# A nanobody against phosphoribosyl-ATP pyrophosphatase

The target is bacterial phosphoribosyl-ATP pyrophosphatase, an enzyme of histidine biosynthesis. The site spans several helices and a loop, mixing hydrophobic and charged side chains.

Target sequence: MNQDDIITLLYETLQERKNADPKKSYVAGLYKRGTKQIAKKMGEEAVELVIDAMRLDAQPDKKKRRESFTEEAADLMFHLLVLLAHHDVPPEDVFDVLRQRLGVGGLVEKASRSQENPE

Starting nanobody: QVQLQESGGGLVQPGGSLRLSCAASGRIDDDSAMSWFRQAPGKEREFVAVAAWSGIIKFYADSVQGRFTVSRDDAKNTVYLQMNSLKPEDTAVYYCAIRMPGSRRERRYYWGQGTQVTVSS

Co-folded model of the target and the binder:
């Protein structure tokens, strides 16, 4: 399975889990607890990623540090996707914003100025 | 704590089939990943197949795609690996593994003891 398919597949599975038993599914349990708990989990993963980034800086060649950092980055992305799914925001909408930001030095920046000028 | 027990290994001729089973000692979260790995003598342990999200998501290593099938029976807390068209290169110790869902502090990895598969004339 290629990399583009993973985000789509995961998001679709996360949406399906809205119908799952919260006692049997971790993700369904997160949905039952709601936005505050999902956001708390995502924030915890972000802090853990910062810690792992600092540890990797200190030991950049250590395989265990790279593995830990990568796992935590994946955990952050996973819980971000749960939060997006909870609010029915497709990942493509996020990617569209990022694509616009990448074009700031060219045609996208020019189009943005045109939108700011109209009253 | 979850304990894993593999079974179904053995000696088989090339072209033959085997079905491996891995039974877990307790209830496994539907969002867990239940995986098969293998290790041939003198080689690193390598991924074979995974059944995640109650079996909705399945992935296979390129070397076994189309020949091996992973499945789950959640009522029995068991994952299976159906191995068809076996080749000598499939000879290895096969390990079952479970990755529980959750954040890093909540996750647990569990490994079985392994079952030997030998493909030889």
């Amino acid at each position: 399975m290629n990399q583009d398919d993973i985000i789509t597949l995961l998001y679709e599975t996360l949406q399906e889990r809205k119908n799952a038993d919260p006692k049997k599914s971790y993700v369904a349990g997160l949905y039952k607890r709601g936005t505050k708990q999902i956001a708390k989990k995502m924030g915890e993963e972000a802090v853990e990623l910062v810690i792992d980034a600092m540890r990797l800086d200190a030991q950049p060649d250590k395989k265990k540090r790279r593995e830990s950092f990568t796992e935590e980055a994946a955990d952050l992305m996973f819980h971000l996707l749960v939060l997006l799914a909870h609010h029915d925001v497709p990942p493509e909408d996020v990617f569209d914003v990022l694509r616009q930001r990448l074009g700031v030095g060219g045609l996208v920046e020019k189009a943005s100025r045109s939108q700011e000028n109209p009253e | 704590q979850v304990q894993l027990q593999e079974s179904g290994g053995g000696l088989v001729q090339p072209g033959g089939s085997l079905r491996l089973s891995c039974a877990a000692s307790g209830r496994i979260d539907d969002d867990s990943a239940m995986s098969w790995f293998r290790q041939a003598p003198g080689k690193e342990r390598e991924f074979v197949a995974v059944a995640a999200w109650s079996g909705i998501i399945k992935f296979y290593a390129d070397s076994v795609q189309g020949r091996f099938t992973v499945s789950r029976d959640d009522a029995k807390n068991t994952v299976y690996l159906q191995m068809n068209s076996l080749k000598p290169e499939d000879t290895a110790v096969y390990y079952c593994a479970i990755r529980m869902p959750g954040s890093r502090r909540e996750r647990r990895y569990y490994w079985g003891q392994g079952t030997q598969v030998t493909v030889s004339s």

All structures and binding outcomes here are computed, and none has been tested experimentally. Numbering runs sequentially along each chain, without an antibody scheme. Each variant edits the working design, the best so far, and is compared with it. Residues belong to the binder unless marked as the target's.

## The CDR loops along the site

Q: Is a variant with tryptophan in place of Ser54 and tyrosine in place of Ser103 worth pursuing?

A: No, predicted binding is far worse. Ser54 in CDR2 hydrogen-bonds to target Arg17, while Ser103 in CDR3 grazes target Tyr26, Lys41 and Glu45. The variant has no reliable pose; either ring may be too bulky.

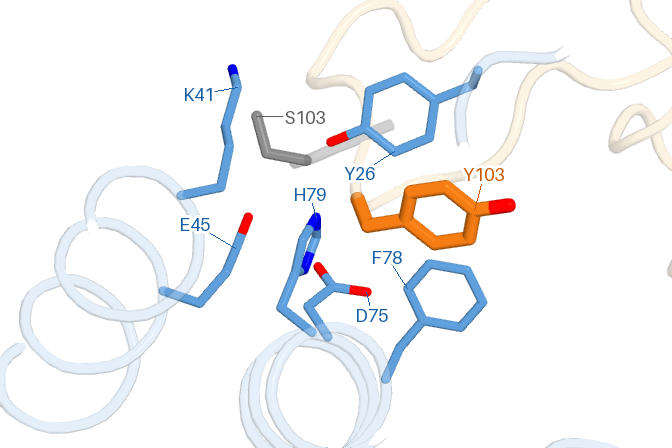
Tyrosine in place of Ser103 with target Tyr26, Lys41 and Glu45; old side chains are gray, new ones orange and target residues blue. In every panel, a dashed line is a polar contact in that particular model; the text follows the consensus of the predictions, so the two can differ.

Q: Would alanine in place of Arg27 and tyrosine in place of Arg104 weaken binding or strengthen it?

A: Probably neither; the prediction is roughly equal, so the working design stays. Arg27 in CDR1 only brushes target Lys24, and alanine makes no steady contact. Tyr104 gives up salt bridges to target Asp52 and Glu72, but packs against target Ser68 and Glu71, and its backbone hydrogen-bonds to target Asp75. These gains may offset the losses.

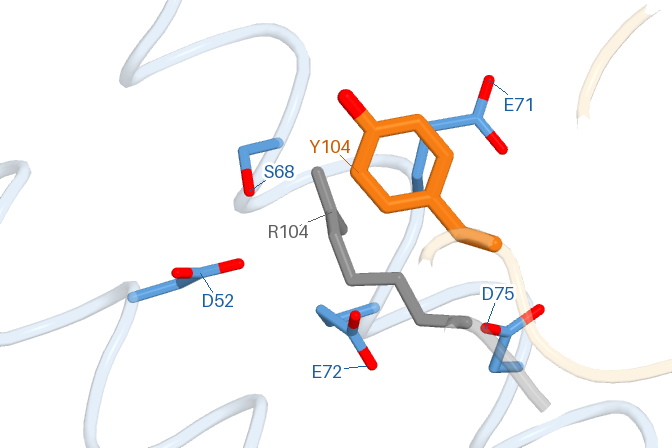
Tyrosine in place of Arg104, with target Asp52, Ser68, Glu71, Glu72 and Asp75.

Q: Do threonine in place of Gly102 and valine in place of Tyr109 leave binding unchanged?

A: No, predicted binding goes down. Threonine, like glycine, scarcely reaches target Tyr26, and valine cannot keep Tyr109's hydrogen bond to target Glu71. Arg99 picks up that glutamate, but salt bridges to target Asp52 and Lys41 disappear, suggesting that CDR3 shifts.

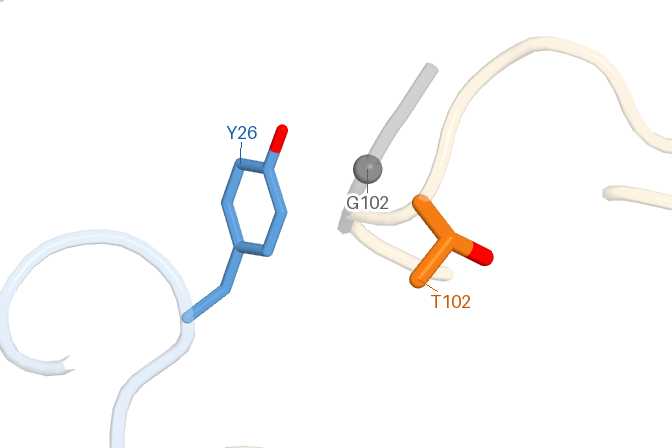
Threonine in place of Gly102, with target Tyr26.

## CDR1, its neighbours and the target loop

Q: Claim: glutamine in place of Arg27 and tyrosine in place of Gly102 make a better binder. Agree or disagree?

A: Disagree; predicted binding is worse, with no dependable pose. Both original residues make only glancing contact, so lost contacts explain little. Glycine may allow a backbone shape that tyrosine resists.

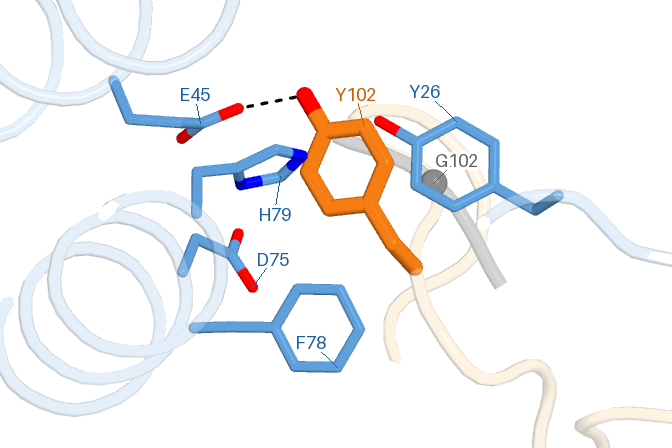
Tyrosine in place of Gly102, with target Tyr26, Glu45, Asp75, Phe78 and His79.

Q: Explain whether asparagine in place of Asp29 and threonine in place of Pro101 gain or lose affinity.

A: They lose predicted affinity. Asp29 lies against target Ser25 and hydrogen-bonds to the backbone of target Tyr26, the residue Pro101 rests on. The pose becomes uncertain, perhaps through losing aspartate's charge or proline's rigidity.

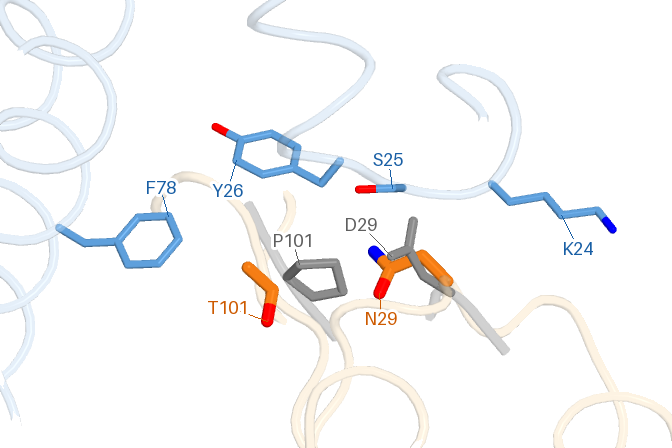
Asparagine in place of Asp29 and threonine in place of Pro101, with target Lys24, Ser25, Tyr26 and Phe78.

Q: Would I regret ordering serine in place of Asp31, asparagine in place of Ser103 and leucine in place of Tyr109?

A: Probably; predicted binding is far worse, and no clear pose emerges. Asp31 forms a salt bridge with target Arg17 and hydrogen-bonds to target Ser25 and the backbone of target Tyr26 and Val27. Short, neutral serine is unlikely to sustain that network. Leucine also lacks Tyr109's hydroxyl, so the cause is not isolated.

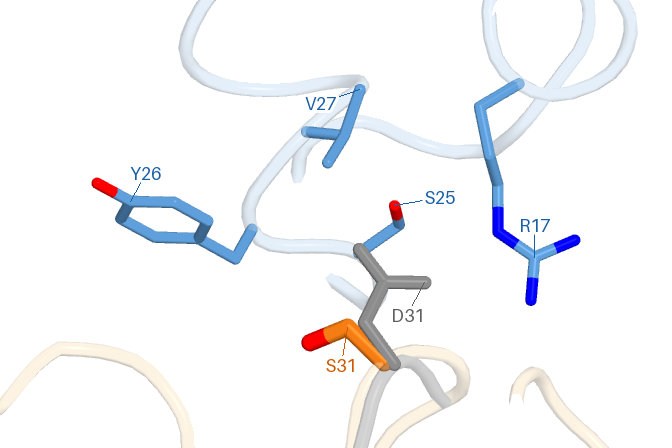
Serine in place of Asp31, laid onto the earlier pose, with target Arg17, Ser25, Tyr26 and Val27.

Q: Are tryptophan in place of Asp30 and tyrosine in place of Gly102 worth pursuing?

A: No, modelled binding is far worse. Asp30 sits against target Lys24, their backbones hydrogen-bonded. That bond needs no particular side chain, but large rings here or at 102 may disturb the loops, and the variant finds no convincing pose.

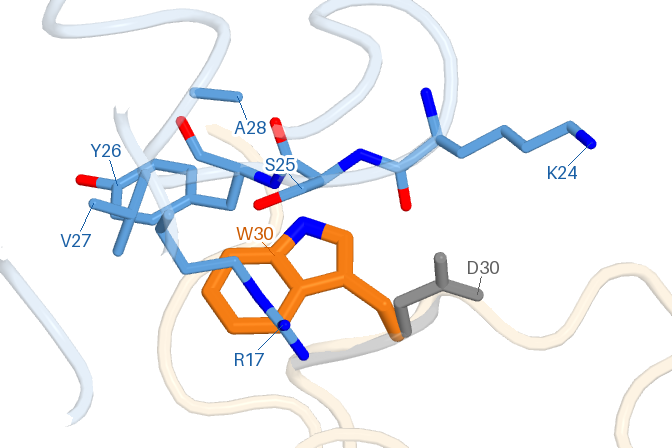
Tryptophan in place of Asp30, laid onto the earlier pose, with target Lys24, Ser25 and Tyr26.

Q: Would glutamine in place of Asp31, tyrosine in place of Gly102 and alanine in place of Ser103 bind more weakly or more strongly?

A: Much more weakly, the prediction says, with no trustworthy pose. Glutamine can hydrogen-bond, but it is longer than aspartate and has no charge to pair with target Arg17. The CDR3 edits may also contribute.

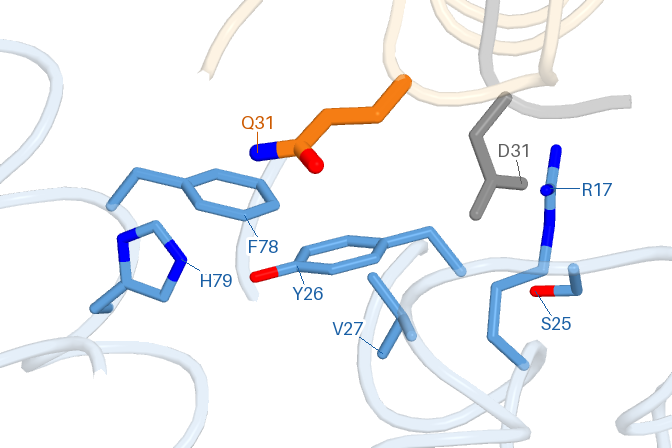
Glutamine in place of Asp31, with target Arg17, Ser25, Tyr26 and Val27.

Q: Do glycine in place of Arg99 and aspartate in place of Ser103 leave binding unchanged?

A: No, predicted binding falls sharply and the pose is unresolved. Arg99 only skims target Asp75, but together these edits make CDR3 more negative beside acidic residues such as target Glu45, which could repel it.

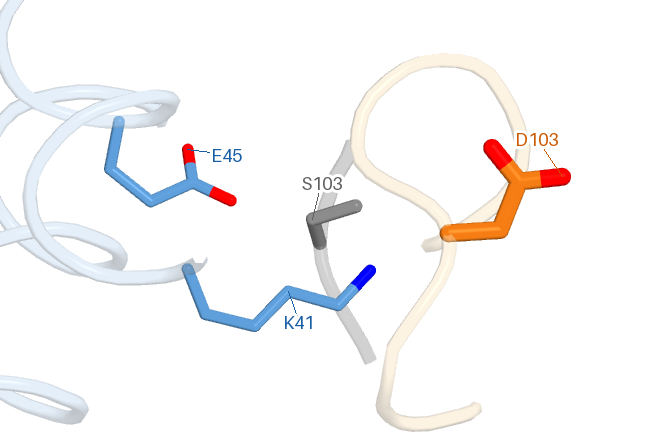
Aspartate in place of Ser103, with target Lys41 and Glu45.

Q: Claim: serine in place of Asp30, leucine in place of Trp53 and glutamine in place of Arg99 improve binding. Agree or disagree?

A: Disagree; predicted binding is far worse, without a reliable pose. Trp53 covers target Thr13, Leu14, Arg17, Val27 and Phe78. Leucine may fill this largely hydrophobic patch poorly, though the other edits also remove charges.

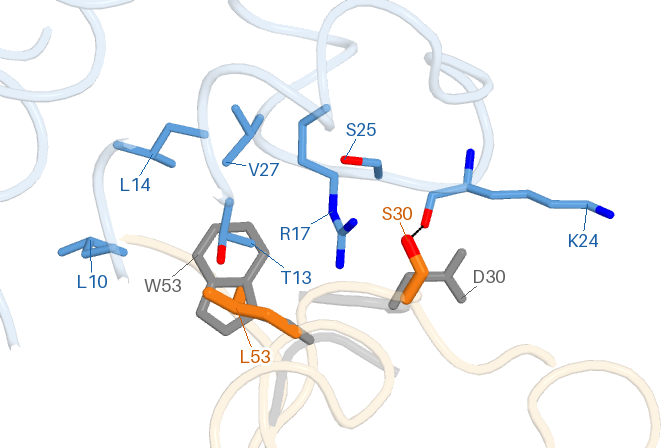
Leucine in place of Trp53 and serine in place of Asp30, with target Thr13, Leu14, Arg17, Lys24 and Val27.

## Charged and aromatic partners of CDR1 and CDR3

Q: Explain whether aspartate in place of Glu106 gains or loses affinity.

A: It gains predicted affinity and becomes the working design. The shorter side chain loses the salt bridge to target Lys41 and holds no steady contact. Arg104 also releases target Glu72, while Asp31 gains packing on target Val27. These contacts do not readily explain the improvement.

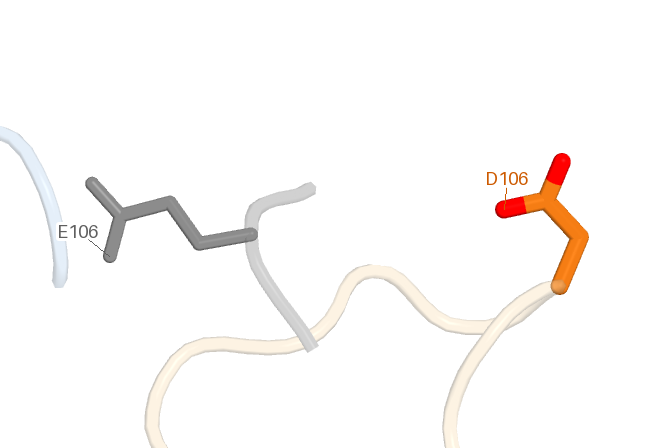
Aspartate in place of Glu106, with the old binder laid onto the new pose and no target residue near enough to draw.

Q: Would I regret ordering phenylalanine in place of Asp29, isoleucine in place of Asp31 and tyrosine in place of Arg105?

A: Probably; computed binding is far worse, with no settled pose. Hydrophobic side chains cannot reproduce the aspartates' hydrogen bonds to the target loop, and tyrosine cannot keep Arg105's salt bridge to target Glu48. Any of these losses could matter.

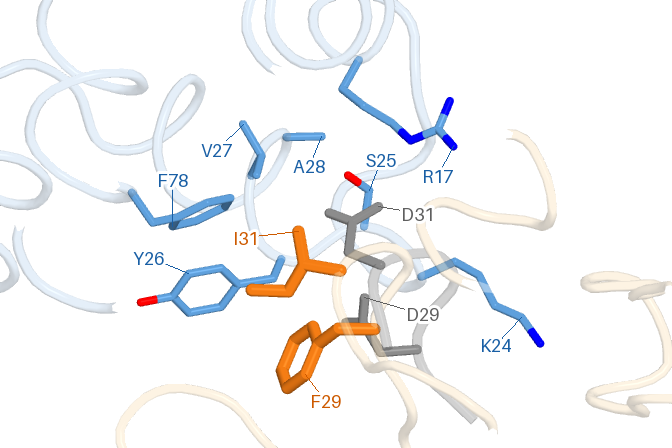
Isoleucine in place of Asp31 and phenylalanine in place of Asp29, with target Arg17, Ser25, Tyr26 and Val27.

Q: Is isoleucine in place of Pro101 worth pursuing?

A: Not here; predicted binding is worse. Isoleucine keeps the contact with target Tyr26 and adds target Phe78. However, Asp31, Trp53 and Ile57 lose packing on target Val27, Leu10 and Thr13, respectively, so the local gain may unsettle the other loops.

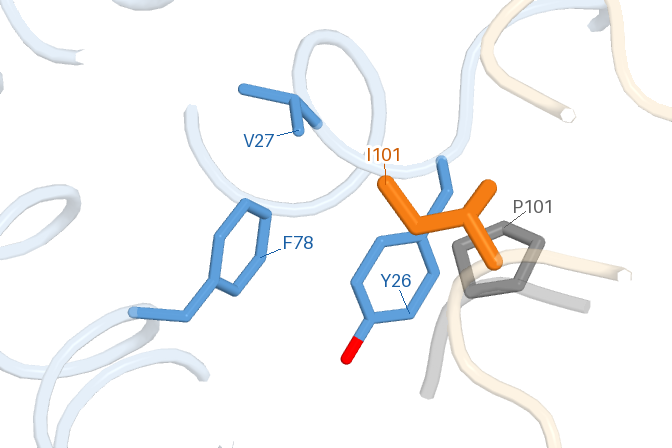
Isoleucine in place of Pro101, with target Tyr26, Val27 and Phe78.

Q: Would serine in place of Arg99 weaken binding or strengthen it?

A: Weaken it, by prediction. In the working design Arg99 forms a salt bridge with target Asp75. Serine makes no lasting contact, and Tyr109's hydrogen bond to target Glu71 goes too. A long, positive side chain seems to suit this acidic patch.

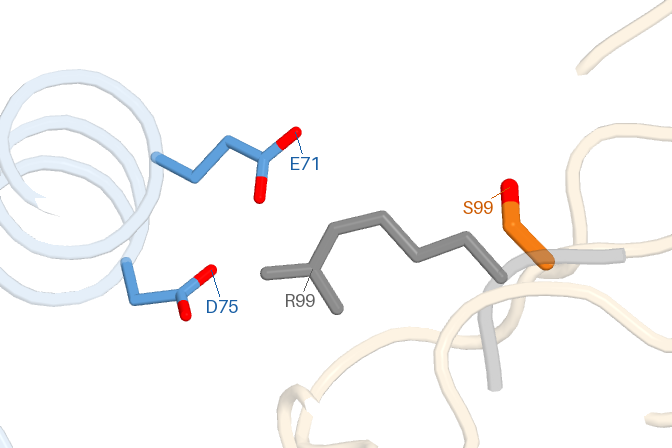
Serine in place of Arg99, with target Glu71 and Asp75.

## CDR2, CDR3 and the target helices

Q: Do tyrosine in place of Trp53 and aspartate in place of Ser54 leave binding unchanged?

A: No, predicted binding goes up, and both edits carry forward. Tyrosine keeps target Leu10, Thr13 and Arg17 but gives up target Leu14, Val27 and Phe78. Asp54, like serine in the working design, only brushes target Arg17, though their opposite charges may help. Ile56 now packs against target Glu16 and Arg104 regains target Glu72, suggesting a better overall fit.

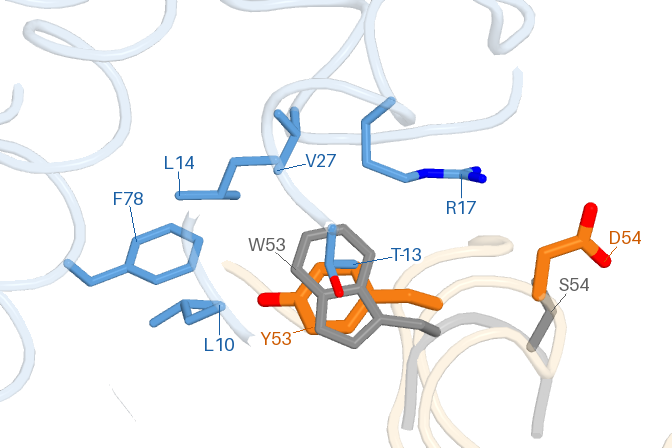
Tyrosine in place of Trp53 and aspartate in place of Ser54, with target Leu10, Thr13, Leu14, Arg17, Val27 and Phe78.

Q: Claim: arginine in place of Ile56, asparagine in place of Phe59 and isoleucine in place of Pro101 make a better binder. Agree or disagree?

A: Agree; predicted binding improves, and all three join the working design. Arg56 still packs against target Glu16 and adds a salt bridge to it. Asn59 drops phenylalanine's contacts with target Met1 and Leu9, while Ile101 again reaches target Phe78. Arg99 and Arg105 gain salt bridges to target Asp75 and Asp52, respectively, as Arg104 loses contacts. Ile101 hurt on its own earlier, so either the smaller Tyr53 accommodates it or the other edits outweigh its cost.

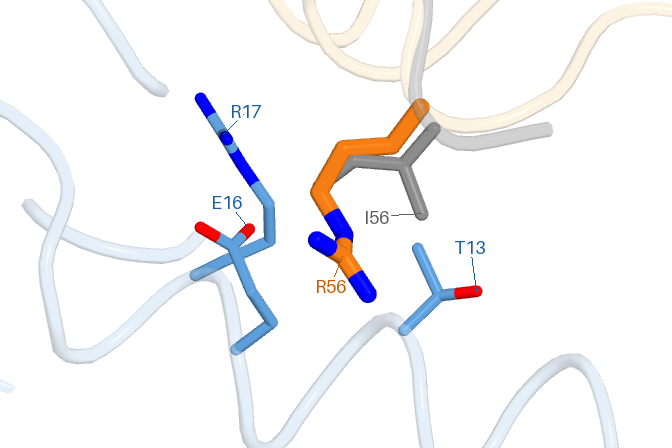
Arginine in place of Ile56, with target Thr13, Glu16 and Arg17.

Q: Explain whether phenylalanine in place of Tyr53 and lysine in place of Arg105 gain or lose affinity.

A: Neither; predicted affinity is about the same, and the working design stays. Phenylalanine keeps tyrosine's packing and adds target Phe78. Lysine retains salt bridges to target Asp52 and Glu72, losing the one to target Glu48 but also an unfavorable approach to target Arg55. These trades may cancel.

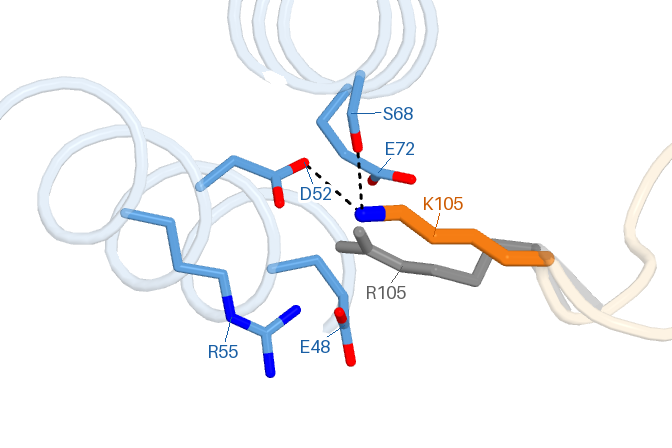
Lysine in place of Arg105, with target Glu48, Asp52, Arg55, Ser68 and Glu72.

## The whole interface

The best design carries Tyr53, Asp54, Arg56, Asn59, Ile101 and Asp106. It is predicted to bind far better than the start, with a confidently modelled interface.

Final nanobody: QVQLQESGGGLVQPGGSLRLSCAASGRIDDDSAMSWFRQAPGKEREFVAVAAYDGRIKNYADSVQGRFTVSRDDAKNTVYLQMNSLKPEDTAVYYCAIRMIGSRRDRRYYWGQGTQVTVSS

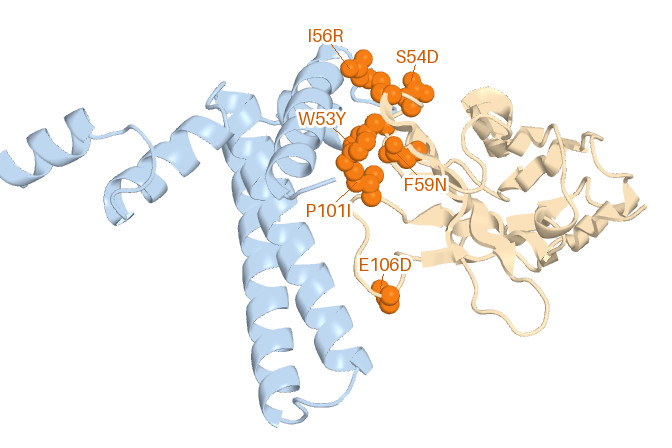
The final complex, with the target pale blue, the binder pale orange and side chains that differ from the start as orange spheres.

In CDR1, the predictions favor aspartates at 29 to 31 against the target loop, with Asp31 also pairing with target Arg17. In CDR2, they favor an aromatic ring at 53, tyrosine or phenylalanine, over target Leu10 and Thr13, and arginine at 56 opposite target Glu16.

In CDR3, they favor positive side chains at 99, 105 and 108 facing target Glu48, Asp52, Glu71, Glu72 and Asp75, with Tyr109 hydrogen-bonding to that Glu71. Position 101 packs against target Tyr26, with isoleucine's value apparently depending on its surroundings, and aspartate is preferred to glutamate at 106.

Avoid shortening Arg99 to serine. Be wary also of replacing the CDR1 aspartates, Gly102 or Ser103: every such variant is predicted to bind worse, although each carries other edits too.